User: An aspartate sits on one of this target's strands, with a glutamate nearby and loops on either side. What kind of surface does that present to a binder?

The target is a nucleic acid-binding protein from Halobacteria: MSDAHREFLDAVEFSDPRYLCCPAGHGSLPPRSVCPVCGATDLTERPLSREGEIVTYTRTNVSMPAFAEDTPYVTAIADFGPVQLTGQIGGDDEGVTIGTTVTPDVARTETDGERVLVFRPV

The starting design is a 70-residue minibinder: GEEEEFRRLVEEALDEFAGMMDEEARREVRRRALARRGDGPPTPYTARRAVRIRLRIYQRRRREAEEAAQ

In silico complex, binder last:
Amino acid sequence: MSDAHREFLDAVEFSDPRYLCCPAGHGSLPPRSVCPVCGATDLTERPLSREGEIVTYTRTNVSMPAFAEDTPYVTAIADFGPVQLTGQIGGDDEGVTIGTTVTPDVARTETDGERVLVFRPV
Amino acid sequence: GEEEEFRRLVEEALDEFAGMMDEEARREVRRRALARRGDGPPTPYTARRAVRIRLRIYQRRRREAEEAAQ
Repeated sequence: MSDAHREFLDAVEFSDPRYLCCPAGHGSLPPRSVCPVCGATDLTERPLSREGEIVTYTRTNVSMPAFAEDTPYVTAIADFGPVQLTGQIGGDDEGVTIGTTVTPDVARTETDGERVLVFRPV
Repeated sequence: GEEEEFRRLVEEALDEFAGMMDEEARREVRRRALARRGDGPPTPYTARRAVRIRLRIYQRRRREAEEAAQ
């Protein structure tokens, strides 16, 4: 797990996740030293939106032993303003569809105890 | 403030995409785009992006509803 990834998950757990934003509004997460869209270097931190919206999702069956106890699960991409994040749906995923509003959270996998980004439907 | 300027930029973006939306779509896309308060600077890019994503969401949901009705 990279330092940037660990720091982001820590920030989610403290309810204060951030991203870097260029003057035009292009967001970067994980953080970059230059905007990958326009090359700007005067990036500022901004708070991640408290809520996001599901823009795509898939249900995953995983045959690897490390993940066998966590399947099936739903992985989604959620839009949080100028950044999109990938995470698992936490809690009841039966009602999840494109456009579902979610909040970010951190959960631990049952197999390895590792922290993962989750999205909780509101 | 930023909220007022974002609303103005969203209306400009809705006008740019007007040919892709009926009135019902425009109302719903506006509602969803404006519900995303305070998560980016009010720029032409962030407003256009907010509208584009919500238009895509609207179109996908409408297509799914039409398929389920057939």

Model: That aspartate, Asp79, forms an acidic patch with the target's Glu53, faced by the binder's Arg32, Arg36, Arg49 and Arg54. To one side, the target's Ala24, Gly25 and His26 meet a binder loop and the start of the third helix. To the other, the target's Ile98 and Gly99 meet the later turns of that helix. All structures and outcomes here are computed, with each design judged at its predicted interface, and none is measured. Each mutant is compared with the parent sequence, meaning the best design so far.

User: The binder's Arg54 forms salt bridges with the target's Glu53 and Asp79. Is Arg54→Phe a stronger binder?

Model: No, it is predicted to be weaker. Phenylalanine rests against Glu53 but cannot pair with either acid, and the binder's Arg32 loses a hydrogen bond to the target's Gly99 backbone. Ring contact seems a poor substitute for complementary charge.

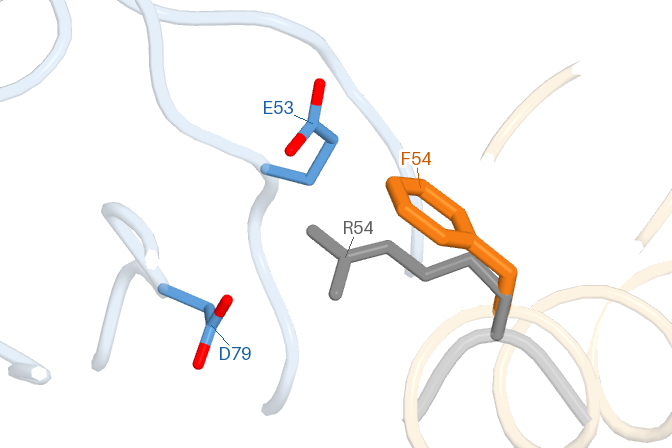
Arg54→Phe beside Glu53 and Asp79, with the old side chain gray, the new one orange and target residues blue. Here and below, any dashes link polar atoms that lie close in one sampled model; some don't hold up in repeat predictions, and the text doesn't count them.

User: Tyr45, early in the binder's third helix, lies against the target's Gly25 and His26. Does Tyr45→Met make a better binder?

Model: No, a far poorer one in the prediction, with no dependable bound arrangement. Glycine leaves its backbone exposed, and a flat ring probably covers it in a way that flexible methionine cannot.

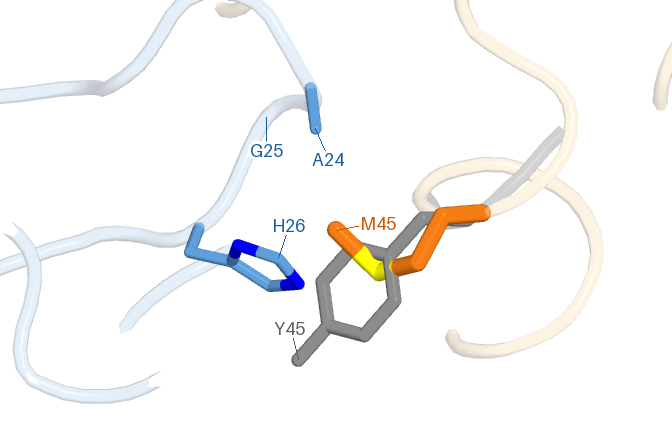
Tyr45→Met with the target's Ala24, Gly25 and His26.

User: Arg32, in the binder's second helix, pairs with the target's Glu53 and hydrogen-bonds to its Gly99 backbone. Would Arg32→Tyr hold the target more firmly?

Model: No, less firmly, as modelled. Tyrosine finds no lasting partner. The binder's Asp39 gains contacts with the target's Arg46 and Pro47, but these apparently fail to make up for arginine's two links.

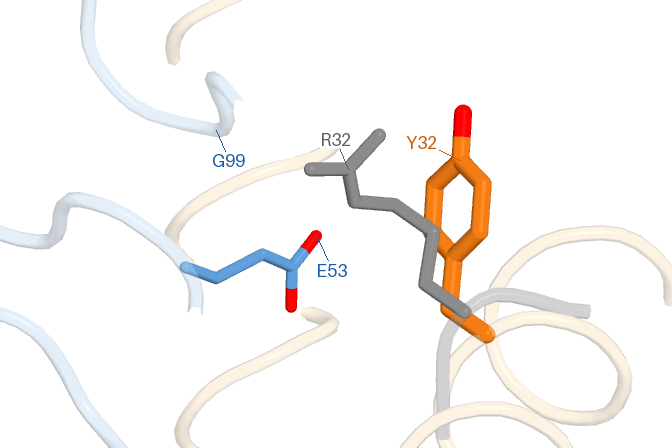
Arg32→Tyr with the target's Glu53 and Gly99.

User: The binder's Arg36 hydrogen-bonds to the backbone of the target's Glu51 and Asp79, forms a salt bridge with Asp79 and leans on Phe80. Is Arg36→Gln stronger?

Model: No, the computed binding is weaker. Glutamine only brushes the surrounding target residues. Being shorter and neutral, it likely lacks both the reach and the attraction needed in this acidic area.

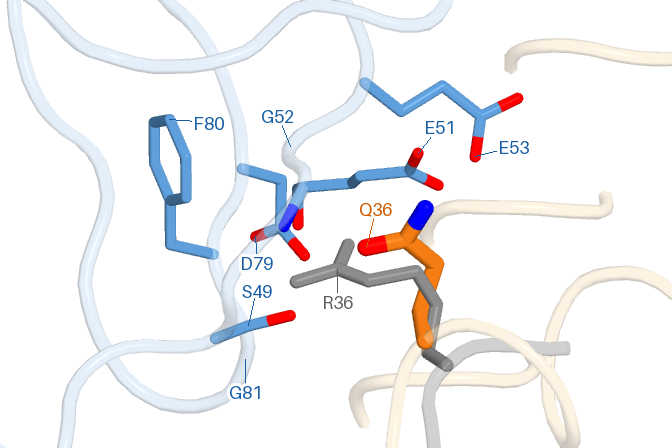
Arg36→Gln among target residues including Glu51, Glu53, Asp79 and Phe80.

User: The binder's Ile53, in the third helix, grazes the target's Val55, Asp79 and Gln84. Is Ile53→Lys an improvement?

Model: No, it is predicted to be far poorer, and the model cannot place it reliably on the target. A nearby acid does not guarantee a home for lysine. Perhaps this spot is too enclosed for a charge, though the light contacts do not settle it.

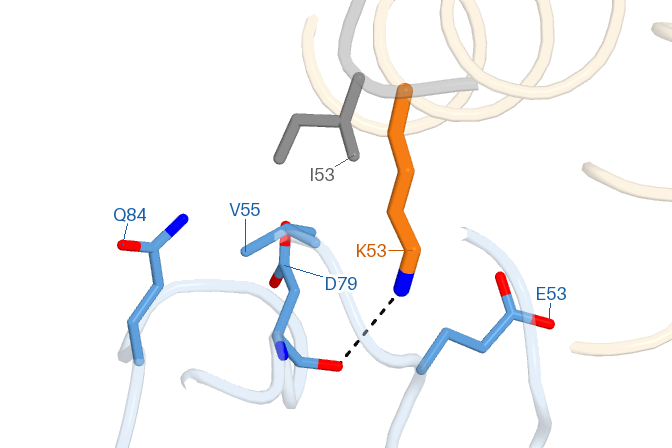
Ile53→Lys with the target's Glu53, Val55, Asp79 and Gln84.

User: Back at the binder's Tyr45, on the target's Gly25 and His26, would Tyr45→Glu grip more firmly?

Model: No, the expected grip is far looser, again without a convincing complex. Glutamate brings negative charge to an acid-rich target, but neutral methionine fares badly too, so the missing ring is the likelier common cause.

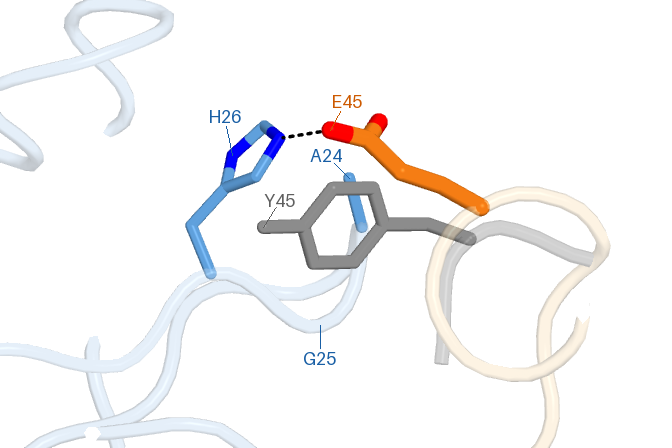
Tyr45→Glu with the target's Ala24, Gly25 and His26.

User: The binder's Arg49 pairs with the target's Asp79, hydrogen-bonds to the Gly81 backbone and touches Pro82. Does Arg49→Phe bind more strongly?

Model: No, much more weakly by prediction, and its placement becomes uncertain. Phenylalanine is bulky, uncharged and unable to donate a side-chain hydrogen bond, any of which could matter beside this loop.

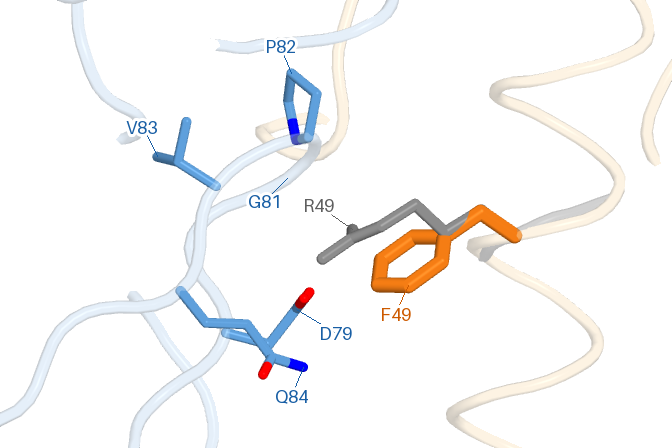
Arg49→Phe, laid onto the earlier design's pose, with the target's Asp79, Gly81 and Pro82.

User: Farther along the third helix, the binder's Arg60 rests on the target's Ile98. Is Arg60→Tyr a better binder?

Model: Yes, it is predicted to be far better, and it becomes the parent sequence. Tyrosine rests on the same Ile98, so the gain seems to lie in the quality of that contact. A broad ring plausibly covers a hydrophobic side chain better than a flexible, charged arginine does.

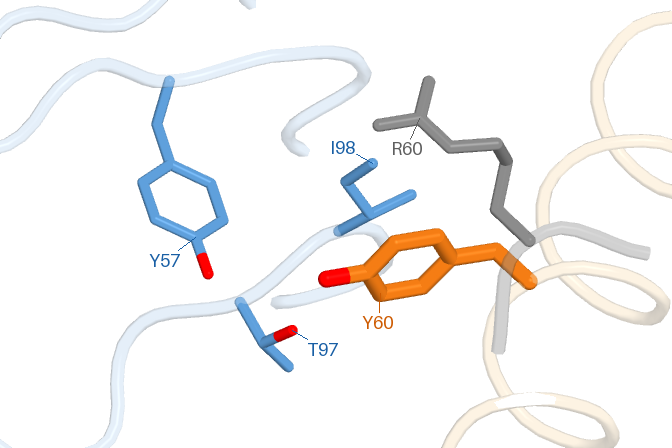
Arg60→Tyr with the target's Tyr57, Thr97 and Ile98.

User: With Tyr60 in place, the binder's Arg32 still links the target's Glu53 and Gly99. Would Arg32→Gln hold on more firmly?

Model: No, far less firmly in the model. Glutamine makes no stable contact. The binder's Arg36 shifts to salt bridges with the target's Glu51 and Glu53, while binder Arg54 loses target Asp79 and binder Ile57 loses target Ile98. As with tyrosine, removing the long, positive side chain appears costly.

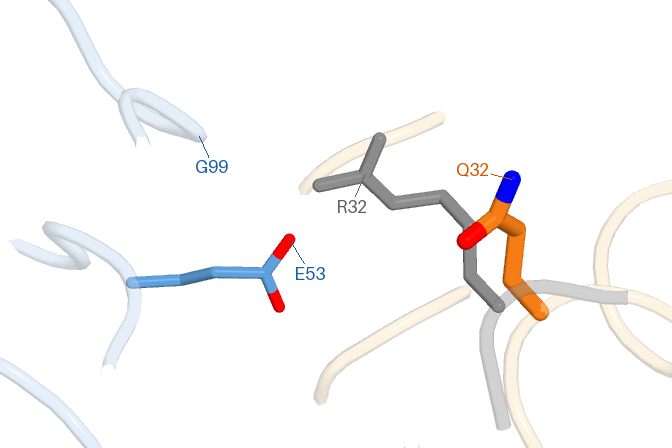
Arg32→Gln with the target's Glu53 and Gly99.

User: The binder's Arg56, also in the third helix, has no consistent contact with the target. Is Arg56→Lys stronger?

Model: No, it is expected to bind about as well, so the parent sequence stays. Lysine has no regular partner either, and keeping the charge at an unengaged position presumably changes little.

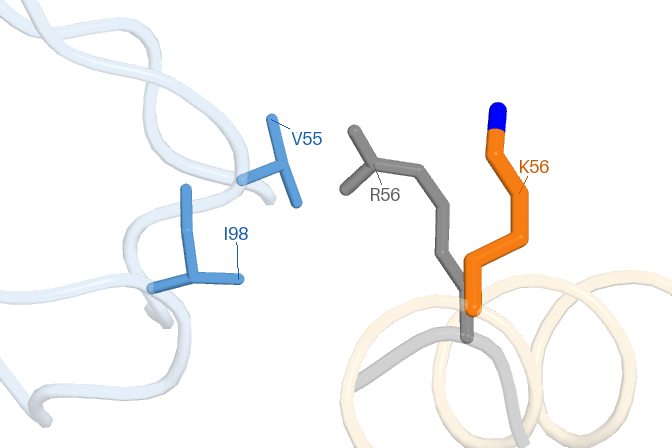
Arg56→Lys with the target's Val55 and Ile98.

User: Thr43, in the binder's loop, touches the target's Ala24 and hydrogen-bonds to its backbone. Does Thr43→Ile make a better binder?

Model: No, the prediction is far poorer. Isoleucine still touches Ala24, but the hydrogen bond is gone. Both side chains branch near the backbone, which points to threonine's hydroxyl as the useful feature, although the added bulk may also hurt.

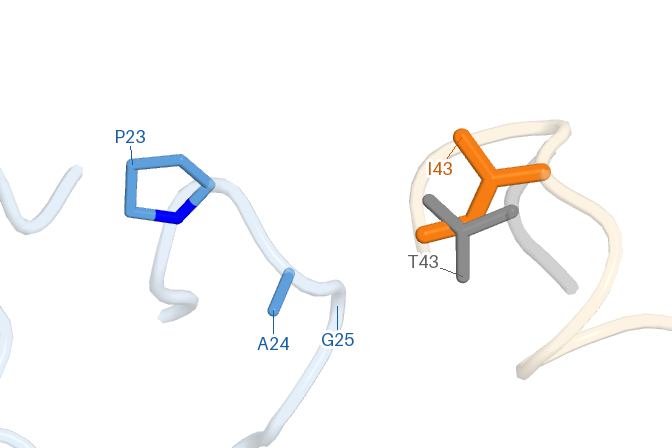
Thr43→Ile with the target's Pro23, Ala24 and Gly25.

User: The binder's Glu64, late in the third helix, just grazes the target's Thr97. Would Glu64→Asp give a firmer hold?

Model: No, the computed hold is much looser. Aspartate loses even that faint touch, which hardly explains so large a drop. It is less favorable in helices than glutamate, so an effect on the binder's own structure is possible.

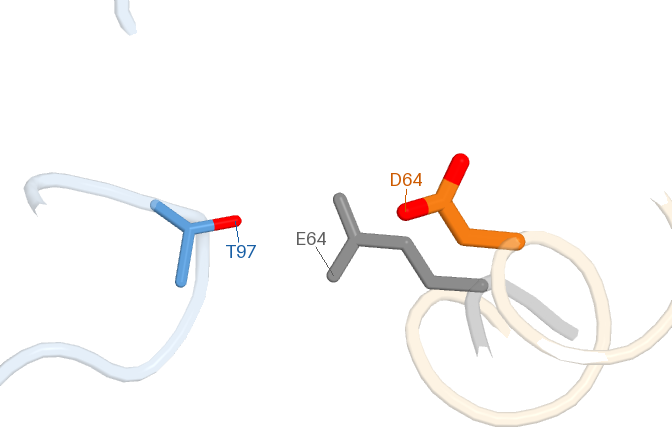
Glu64→Asp with the target's Thr97.

User: Asp39, in the binder's loop, hydrogen-bonds to the target's Ser49, bonds through its backbone to Tyr19 and lies against Gly81. Is Asp39→Glu a stronger binder?

Model: No, it is predicted to be weaker. Those contacts disappear and glutamate sits near the like charge of the target's Asp79, while the binder's Arg36 gains contact with the target's Gly52 and Glu53. The extra carbon probably spoils a close fit.

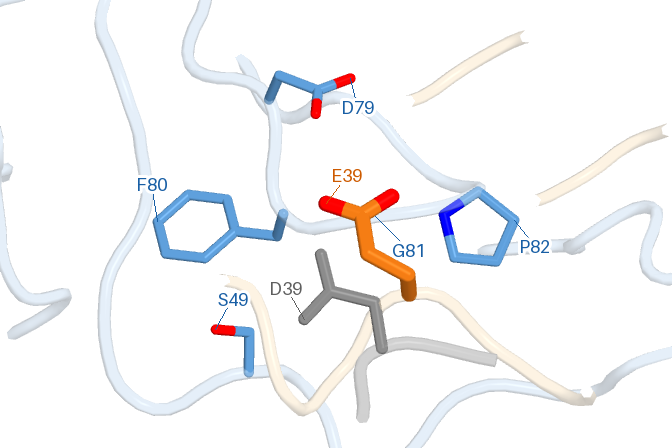
Asp39→Glu with target residues including Ser49, Asp79 and Gly81.

User: In the current parent sequence, the binder's Arg36 hydrogen-bonds to the backbone of the target's Glu51. Is Arg36→Glu better?

Model: No, it is modelled as far poorer, with no trustworthy docking. Like glutamine, glutamate is shorter than arginine, and it also puts negative charge near the target's Glu51, Glu53 and Asp79, where repulsion is likely.

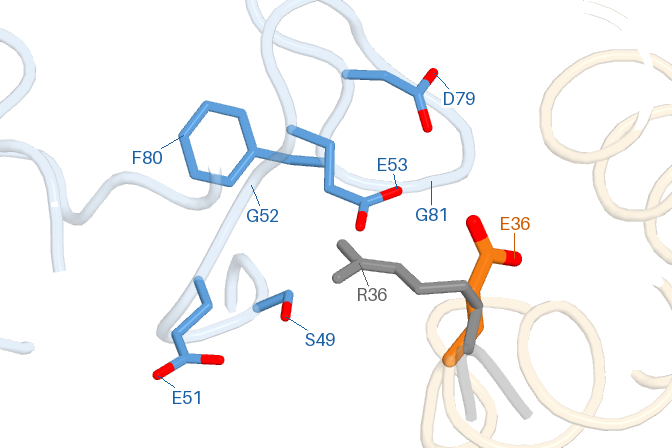
Arg36→Glu among target residues including Glu51, Glu53 and Asp79.

User: The binder's Arg54 still bridges the target's Glu53 and Asp79. Would Arg54→Asp hold more firmly?

Model: No, far less firmly, according to the prediction. Aspartate faces the like charge of Glu53. The binder's Arg36 takes over both salt bridges but releases the target's Glu51 backbone, and the binder's Arg32 and Ile57 lose the target's Gly99 and Ile98, respectively. Together with phenylalanine, this suggests position 54 needs its own positive charge.

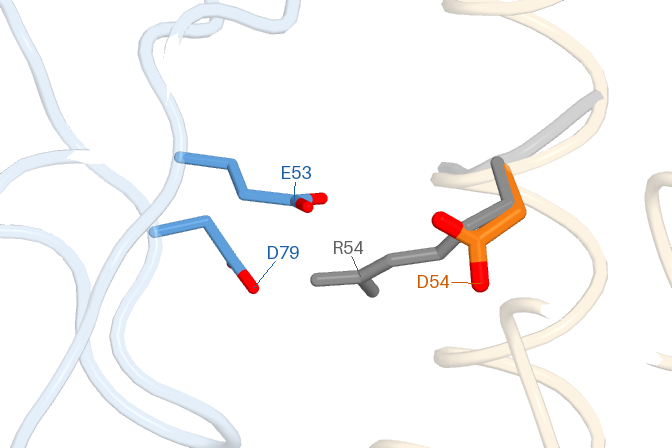
Arg54→Asp with the target's Glu53 and Asp79.

User: The binder's Arg49 still contacts the target's Asp79, Gly81 and Pro82. Does Arg49→Lys bind more strongly?

Model: Yes, it is predicted to be stronger and becomes the parent sequence. Lysine keeps the hydrogen bond to the Gly81 backbone but gives up the salt bridge and the Pro82 contact, while the binder's Asp39 gains contact with the target's Phe80. The contacts do not fully explain the gain. Given the phenylalanine mutant, a slim, positive hydrogen-bond donor may matter more than that salt bridge.

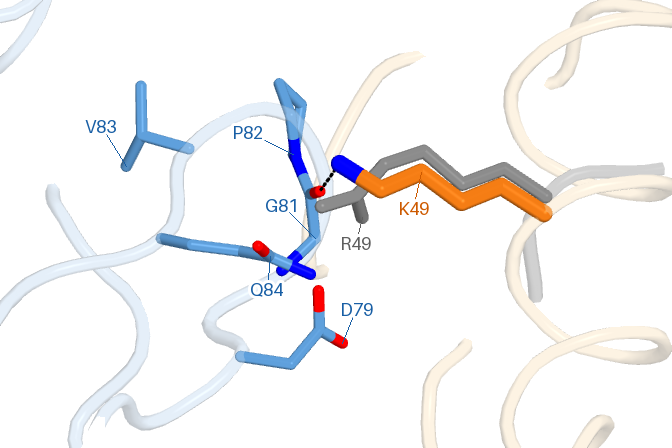
Arg49→Lys with the target's Asp79, Gly81 and Pro82.

User: The binder's Tyr60 sits on the target's Ile98. With Lys49 present, is Tyr60→Arg a better binder?

Model: No, it is expected to be far poorer. Arginine still touches Ile98, and the binder's Arg36 and Ile57 gain contacts with the target's Glu51 and Glu53, respectively. Even so, tyrosine is favored with either residue at position 49, supporting the idea that its ring suits Ile98.

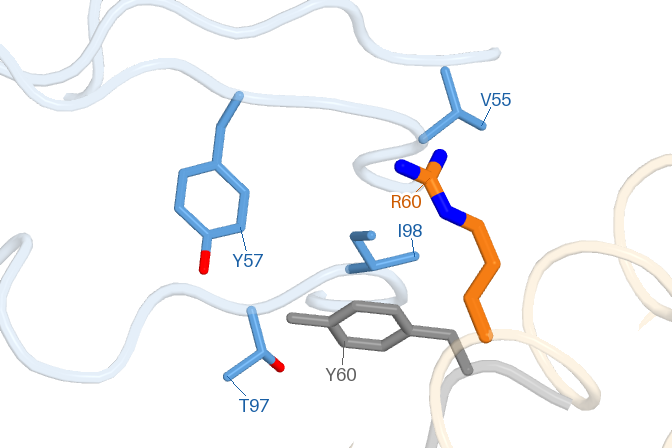
Tyr60→Arg with the target's Val55, Tyr57, Thr97 and Ile98.

User: Which design comes out best overall?

Model: The one carrying Arg60→Tyr and Arg49→Lys. It is predicted to bind far better than the starting design, and its interface is modelled with confidence.

Its sequence is: GEEEEFRRLVEEALDEFAGMMDEEARREVRRRALARRGDGPPTPYTARKAVRIRLRIYQYRRREAEEAAQ

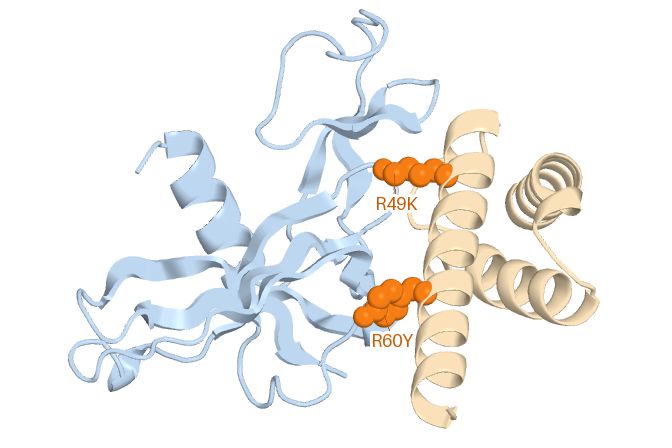
The final complex, with the target pale blue, the binder pale orange and the side chains that differ from the start as orange spheres.

User: What does this target want from a binder?

Model: The predictions favor long, positive side chains around the target's acidic patch: binder Arg54 between Glu53 and Asp79, Arg32 reaching Glu53 and Gly99, and Arg36 at the Glu51 backbone. At binder position 49, they prefer lysine, hydrogen-bonded to the target's Gly81.

On the flanks they favor aromatic rings, with binder Tyr45 over the target's Gly25 and His26, and binder Tyr60 on the target's Ile98. In the binder's loop, they favor short polar residues, Thr43 against the target's Ala24 and Asp39 against its Ser49. Binder Ile53 and Glu64 appear worth keeping despite their modest contacts, while position 56 tolerates lysine.

The predictions argue against acidic or neutral replacements for the arginines facing the patch, phenylalanine at binder position 49, losing either tyrosine ring, and adding a lysine at binder position 53 simply because an acid is close.